Substitutions in an antibody Fv against the small subunit of molybdopterin converting factor

A phenylalanine follows two prolines in the C-terminal tail of the target, the small subunit of molybdopterin converting factor from Actinomycetes. The binding site takes in this tail, the neighbouring strands and two helical stretches.

Target sequence: MAVVTVRYWAGAKRAAGVDHEMLAADTVGRLRAVLAERPALLQLSVVASFLVDGQRAHDTTALGDGAEVDVLPPFAGG

Starting Fv: VH: EVQLVQSGAEVKKPGSSVKVSCKASGGIFSRLAISWVRQAPGQGLEWMGVINLLFDTTNYAQKFQGRVTITADESTSTAYMELSSLRSEDTAVYYCARTDEKDHDPFALHYWGQGTLVTVSS VL: NFMLTQPHSVSESPGKTVTISCTRSSGDDIFAIVQWYQQRPGSAPTTVIYDDDKRPSGVPDRFSGSIDSSSNSASLTISGLKTEDEADYYCQSSDFSAGIAVFGGGTKLTVL

Computed backbone of the complex, before any changes:
Amino acid sequence: MAVVTVRYWAGAKRAAGVDHEMLAADTVGRLRAVLAERPALLQLSVVASFLVDGQRAHDTTALGDGAEVDVLPPFAGG
Amino acid sequence: EVQLVQSGAEVKKPGSSVKVSCKASGGIFSRLAISWVRQAPGQGLEWMGVINLLFDTTNYAQKFQGRVTITADESTSTAYMELSSLRSEDTAVYYCARTDEKDHDPFALHYWGQGTLVTVSS
Amino acid sequence: NFMLTQPHSVSESPGKTVTISCTRSSGDDIFAIVQWYQQRPGSAPTTVIYDDDKRPSGVPDRFSGSIDSSSNSASLTISGLKTEDEADYYCQSSDFSAGIAVFGGGTKLTVL
């Protein structure tokens, strides 16, 4: 199980109460589920977009130890 | 050094189109979001739209939907805003503005271009 | 959509403190934050506050931003006013789910 650095941006920092933290998850989808377990992060977890090591990610994206994950506002083109 | 350099002033007739360029230097262009903001004489700032290069998306203010097109050319690090069906009310200074690479808020306009005056007159 | 309402103008004497308000009309966006921009006559805007209360490099610490969630408002506070602070000030916020930004109407600050 990978331990990753999770960084929060925009109003996500306010919801998380920190700018970053270390969390354990092997995929982005798993990380989204970990965030959803915390009531303050549930709403954000549903709509957030993610980067992994600066690259656009999807729920199936694998996470390695020491990966940097950015939790961003949704960026739908519609 | 971060810099946004816009194309020069334009005089246009009603009904025509204008395309303003914004060359961004400094940083990694593909990580930026670039907004276009206009200001009519004596008026406030009006947000028109954004291209988010990181996520390859565009969004427009409802007022401009259908008349504005925002594009980018990564090979020249240049963003463009095209406004069609021009009216005299479109006379304004048009600004491009960009995010900072270390700030993933696409609406935080950290750096601004010098502005481009577009005059629409018959 | 939503609107941001600012006072049309404010004035204060050099050395004093001024606060410019920015009130969001409606909508609750968990990601939404407030930026503030300064525009001197004849010049492009520059950013004085981002991320609610942060200053870009080069912006004096006499500029500060704050949020009051209970009144759905933000404030720009300028202490130790200088004549060079005379400018128009715009707040700006966003609706991330709609993918849009909105500026306030602007506030003309006069330093007399």

All structures and effects on binding described here are computed estimates, not measured results. Numbering is sequential along each chain. Binder residues are marked heavy-chain or light-chain, and other numbered residues belong to the target.

At the start, light-chain Phe31 lies among Ala12, Leu44, Val47, Leu72, Pro73 and Pro74, while heavy-chain Phe55 and His104 cover the strands. Light-chain Asp51 and Asp52 form salt bridges with target Lys13 and Arg14, respectively.

1. What comes of changing light-chain isoleucine 33 to threonine, in CDR-L1? Result: Predicted binding is improved, and the substitution is carried forward. The smaller, more polar threonine rests against Ala10, as isoleucine does. Heavy-chain Asp105 now reaches Ala10 and light-chain Ile30 reaches Ala15, while heavy-chain Phe55 loses a backbone hydrogen bond to Arg56 and heavy-chain Thr57 leaves Ala76. This exchange of contacts does not clearly explain the gain.

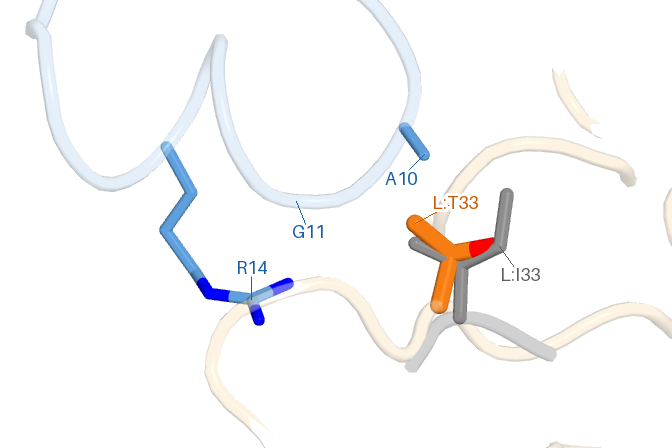
Light-chain isoleucine 33 (gray) to threonine (orange), with target Ala10, Gly11 and Arg14 in blue. Throughout, dashed lines are the polar contacts of just the one model drawn; the description keeps to bonds found in a majority of the models.

2. How does light-chain alanine 32 to glycine, one position earlier, fare? Result: The variant scores below the best design so far. The backbone hydrogen bond to Arg14 survives, but light-chain Ile30 and Phe31 lose touch with target Ala15 and Ala12, and heavy-chain packing around Phe75 shifts. Glycine's flexibility may loosen the loop where it meets the helix.

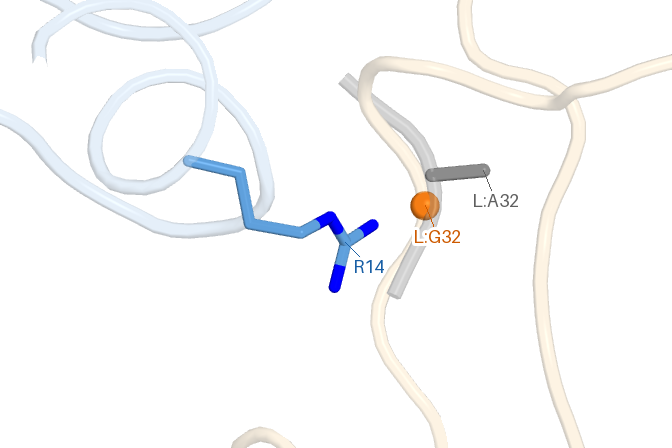
Light-chain alanine 32 to glycine, beside target Arg14.

3. In CDR-H3, what is the effect of heavy-chain histidine 104 to proline? Result: This is predicted to destabilize the complex greatly. Histidine lies against Trp9, Asp70 and Leu72, whereas proline misses Asp70, and the adjacent heavy-chain Asp105 loses Ala10. Proline removes a flat aromatic ring and restricts the backbone, either of which could spoil the fit against the strands.

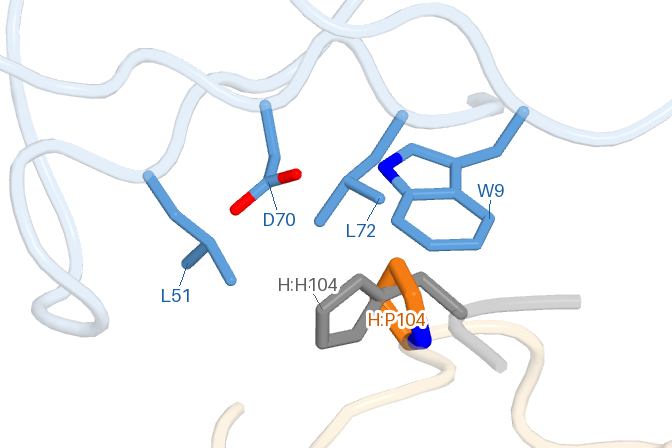
Heavy-chain histidine 104 to proline, with target Trp9, Leu51, Asp70 and Leu72.

4. Does heavy-chain threonine 58 to asparagine, in CDR-H2, make a difference? Result: Predicted binding is essentially unchanged, and threonine stays. It only grazes Gly77 and Gly78 at the tip of the tail, and asparagine finds no lasting contact, so there seems little to lose.

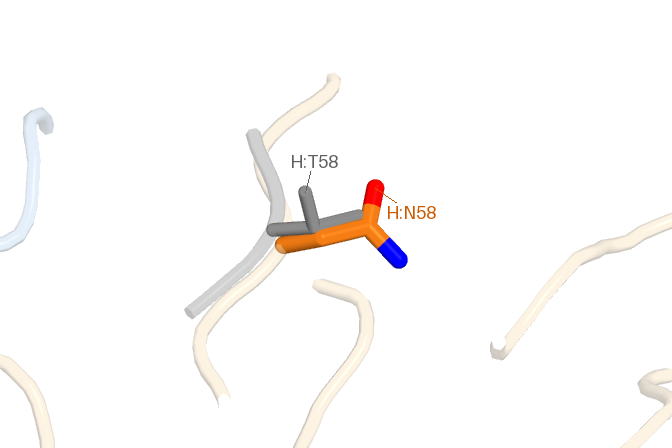
Heavy-chain threonine 58 to asparagine, with no target residue near enough to draw.

5. What follows from light-chain isoleucine 30 to lysine, in CDR-L1? Result: The variant is predicted to bind more weakly. Lysine keeps the backbone hydrogen bond to Arg14 but gives up isoleucine's packing against Ala15 and Leu44. A charged side chain probably suits this nonpolar patch poorly, especially with the positive Arg14 nearby.

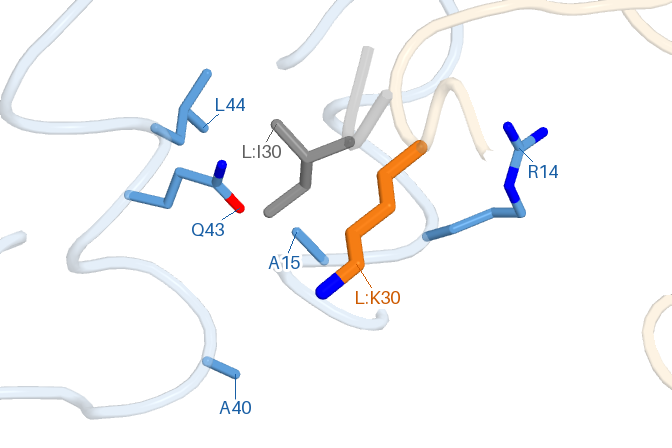
Light-chain isoleucine 30 to lysine, near target Arg14, Ala15, Gln43 and Leu44.

6. What about heavy-chain aspartate 103 to isoleucine, in CDR-H3? Result: The substitution is predicted to be neutral and is not kept. Both side chains merely brush Trp9, which may be why trading a charge for a hydrophobic group matters so little.

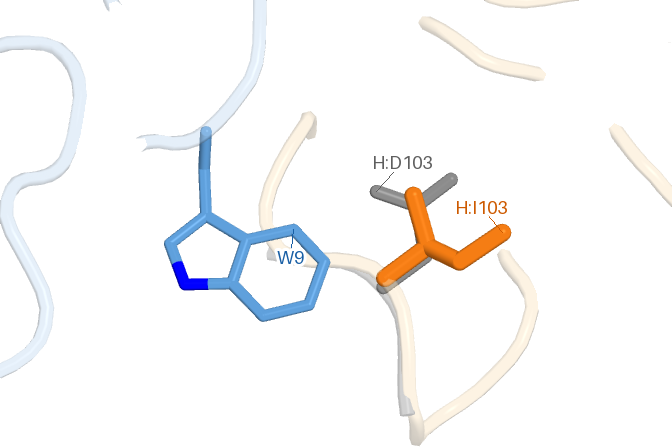
Heavy-chain aspartate 103 to isoleucine, beside target Trp9.

7. How does the complex respond to light-chain phenylalanine 31 to asparagine, in CDR-L1? Result: Predicted binding is sharply reduced. In the best design so far, the ring nestles among Ala12, Leu44, Ala48, Leu72, Pro73 and Pro74. Asparagine retains the backbone-to-backbone hydrogen bond with Gly11 but packs against that glycine alone. The small polar amide apparently leaves a hydrophobic pocket unfilled.

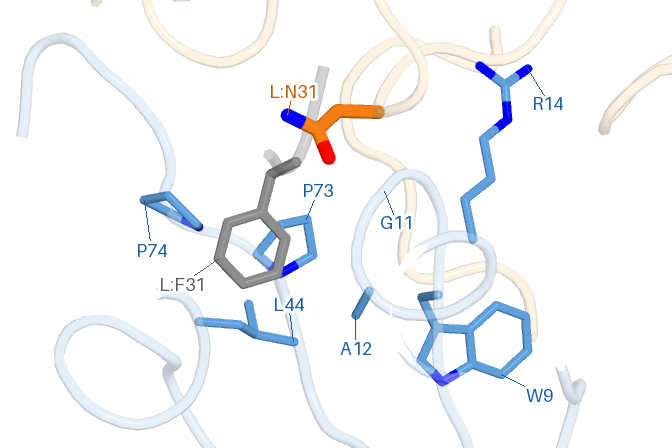
Light-chain phenylalanine 31 to asparagine, among target Gly11, Ala12, Leu44, Pro73 and Pro74.

8. In CDR-L3, what does light-chain phenylalanine 96 to tyrosine do? Result: It is predicted to be deleterious. Either ring lies against Pro73 and Pro74. Heavy-chain Thr57 loses Gly77, but that also happens in the neutral trial 4, so the contacts do not explain the drop. The added hydroxyl may be hard to accommodate beside nonpolar prolines.

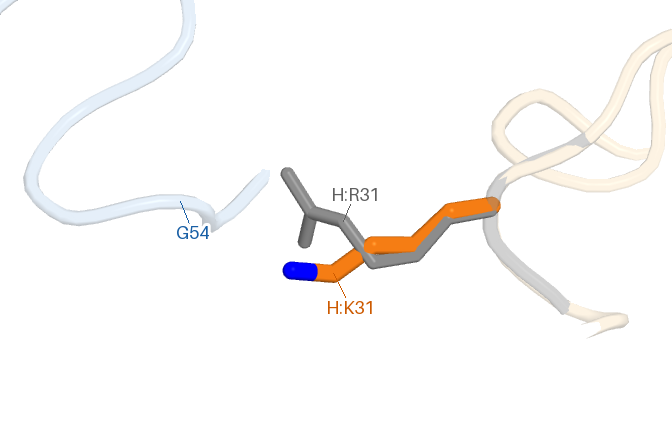
Light-chain phenylalanine 96 to tyrosine, with target Ala10, Pro73 and Pro74.

9. Does heavy-chain arginine 31 to lysine, in CDR-H1, shift the prediction? Result: The variant scores about level with the best design so far and is set aside. Arginine skims Gly54 and lysine makes no consistent contact, as might be expected for a conservative swap at the edge of the site.

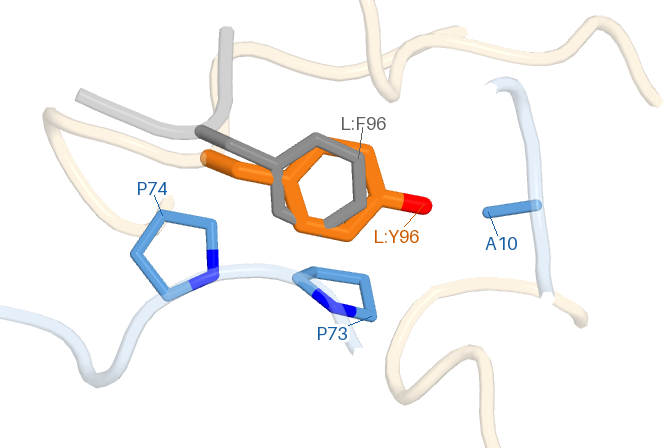
Heavy-chain arginine 31 to lysine, near target Gly54.

10. Back in CDR-L1, how does light-chain isoleucine 30 to valine fare? Result: Predicted binding is about the same, so isoleucine remains. Valine holds the backbone hydrogen bond to Arg14 and the contact with Leu44, and touches Gln43 in place of Ala15. Set beside the lysine trial, this suggests that nonpolar packing against Leu44 matters more than exact size.

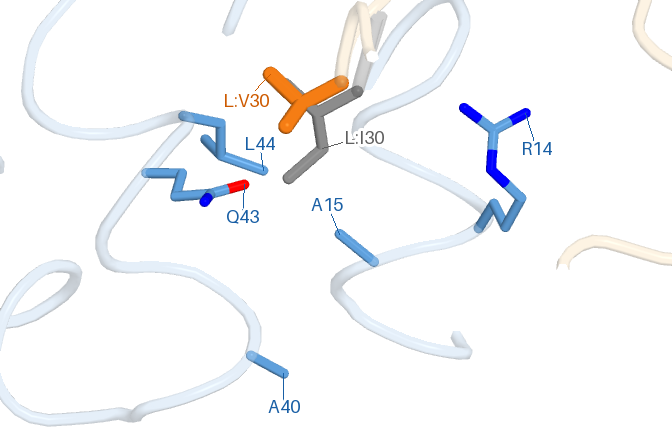
Light-chain isoleucine 30 to valine, near target Arg14, Ala15, Gln43 and Leu44.

11. What comes of heavy-chain threonine 58 to tyrosine, in CDR-H2? Result: It is predicted to stabilize the complex and joins light-chain Thr33 in the best design so far. Threonine's glancing contact gives way to packing against Gly78 and a backbone-to-backbone hydrogen bond with it, although heavy-chain Thr57 loses Gly77. The broad ring may give the flexible tail a surface to settle on, which threonine and asparagine are too small to offer.

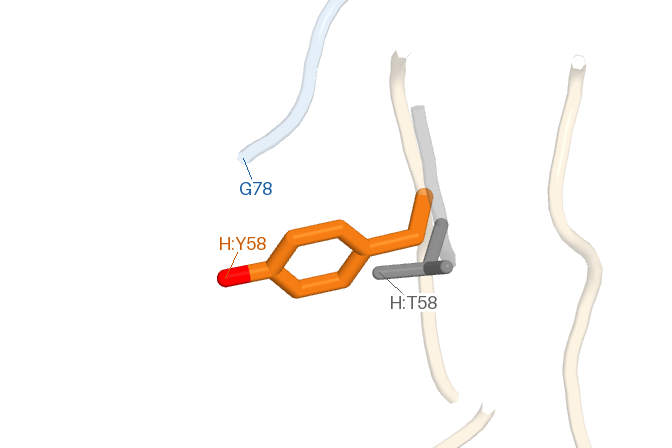
Heavy-chain threonine 58 to tyrosine, beside target Gly78.

12. In this new background, what is the effect of heavy-chain histidine 104 to proline? Result: The variant is predicted to bind more weakly. Here both residues touch Trp9 and Leu72, so a lost Asp70 contact cannot account for both proline trials. Heavy-chain Asp105 again loses Ala10, and light-chain Ile30 again loses Ala15, consistent with an altered CDR-H3 that disturbs the wider fit.

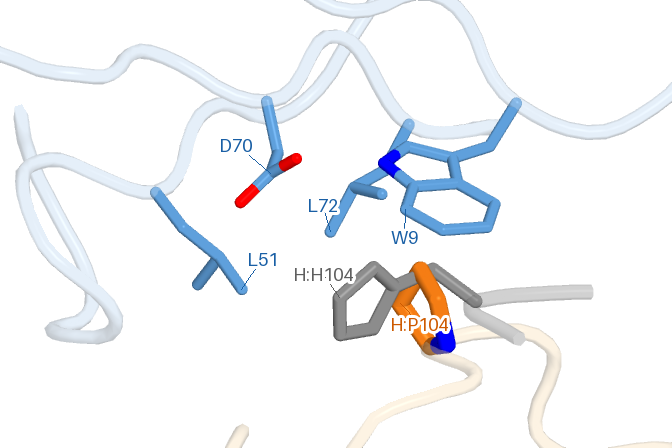
Heavy-chain histidine 104 to proline, shown against target Trp9, Leu51, Asp70 and Leu72.

13. And heavy-chain histidine 104 to phenylalanine? Result: This is predicted to be neutral, and histidine is retained. Phenylalanine keeps Trp9 and Leu72 and adds Leu51 and Asp70, while heavy-chain Leu54 loses Leu51 and heavy-chain Phe55 loses Ser49. Gains and losses may cancel, and either flat ring seems to serve.

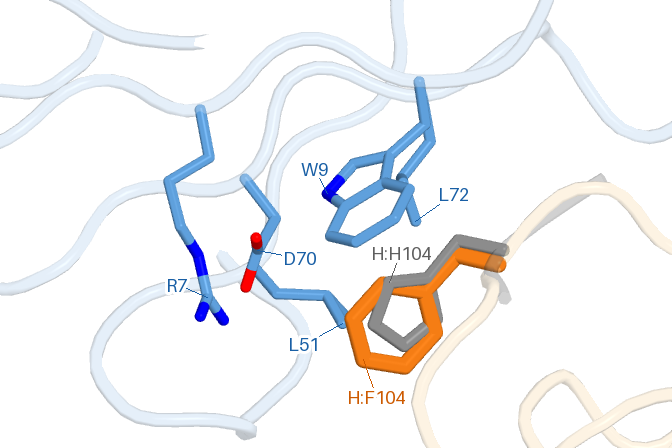
Heavy-chain histidine 104 to phenylalanine, with target Arg7, Trp9, Leu51, Asp70 and Leu72.

14. Further along CDR-H3, what does heavy-chain proline 106 to arginine do? Result: Predicted binding hardly changes, and the substitution is not carried forward. Proline sits against Phe75, whereas arginine only skirts Pro73, Pro74 and Ala76. Heavy-chain Leu54 and Phe55 also lose some packing, and the contacts do not show why these losses are tolerated.

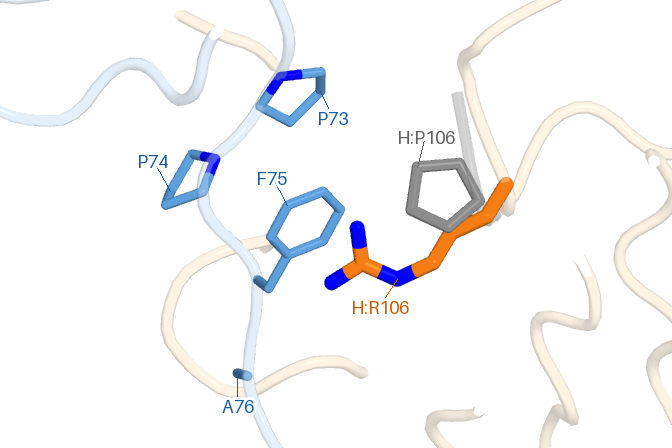
Heavy-chain proline 106 to arginine, along target Pro73, Pro74, Phe75 and Ala76.

15. In CDR-L3, what follows from light-chain glycine 99 to proline? Result: The variant is predicted to bind more tightly, and the substitution is kept. Glycine has no lasting contact, but proline presses against Phe75, as heavy-chain Val50 and Phe107 now do too. Heavy-chain Thr57 regains Gly77, while heavy-chain Phe55 leaves Leu51 and heavy-chain Asn59 loses a hydrogen bond to the Ala76 backbone. Proline plausibly stiffens the loop and helps enclose the target's ring.

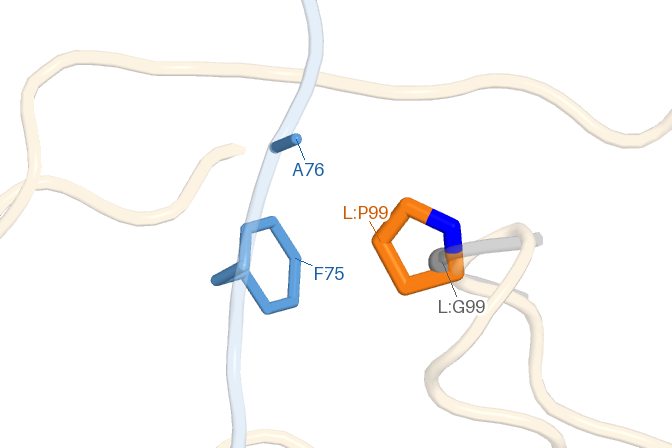
Light-chain glycine 99 to proline, beside target Phe75 and Ala76.

The best design overall combines light-chain isoleucine 33 to threonine, heavy-chain threonine 58 to tyrosine and light-chain glycine 99 to proline. It scores far above the starting design, and its interface is modelled with confidence.

Final Fv: VH: EVQLVQSGAEVKKPGSSVKVSCKASGGIFSRLAISWVRQAPGQGLEWMGVINLLFDTYNYAQKFQGRVTITADESTSTAYMELSSLRSEDTAVYYCARTDEKDHDPFALHYWGQGTLVTVSS VL: NFMLTQPHSVSESPGKTVTISCTRSSGDDIFATVQWYQQRPGSAPTTVIYDDDKRPSGVPDRFSGSIDSSSNSASLTISGLKTEDEADYYCQSSDFSAPIAVFGGGTKLTVL

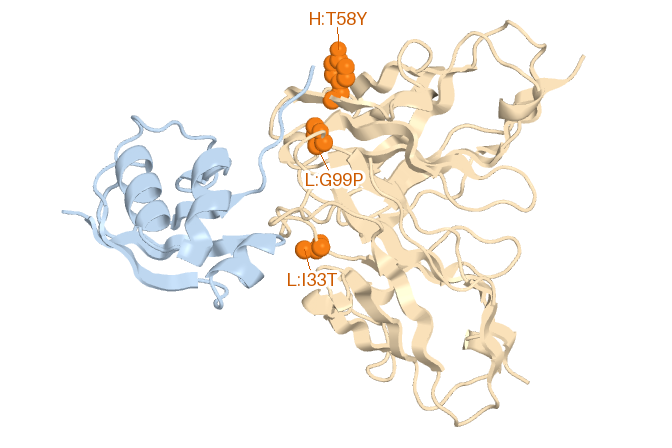
The final complex, with the target pale blue, the binder pale orange and the substituted side chains as orange spheres.

What does this target want from a binder? On the helical side, the predictions favor a large hydrophobic ring at light-chain 31, a branched nonpolar side chain at light-chain 30 and threonine over isoleucine at light-chain 33. Over Trp9 and Leu72, they favor histidine or phenylalanine at heavy-chain 104. Along the tail, they favor light-chain Phe96 against the two prolines, light-chain Pro99 against Phe75 and heavy-chain Tyr58 against Gly78. Heavy-chain Phe55 and the salt bridges to Lys13 and Arg14 remain in the interface but are untested, while heavy-chain 31, 103 and 106 each tolerate the one substitution tried.

The predictions argue against proline at heavy-chain 104 and, in the light chain, against lysine at 30, asparagine at 31, glycine at 32 and tyrosine at 96.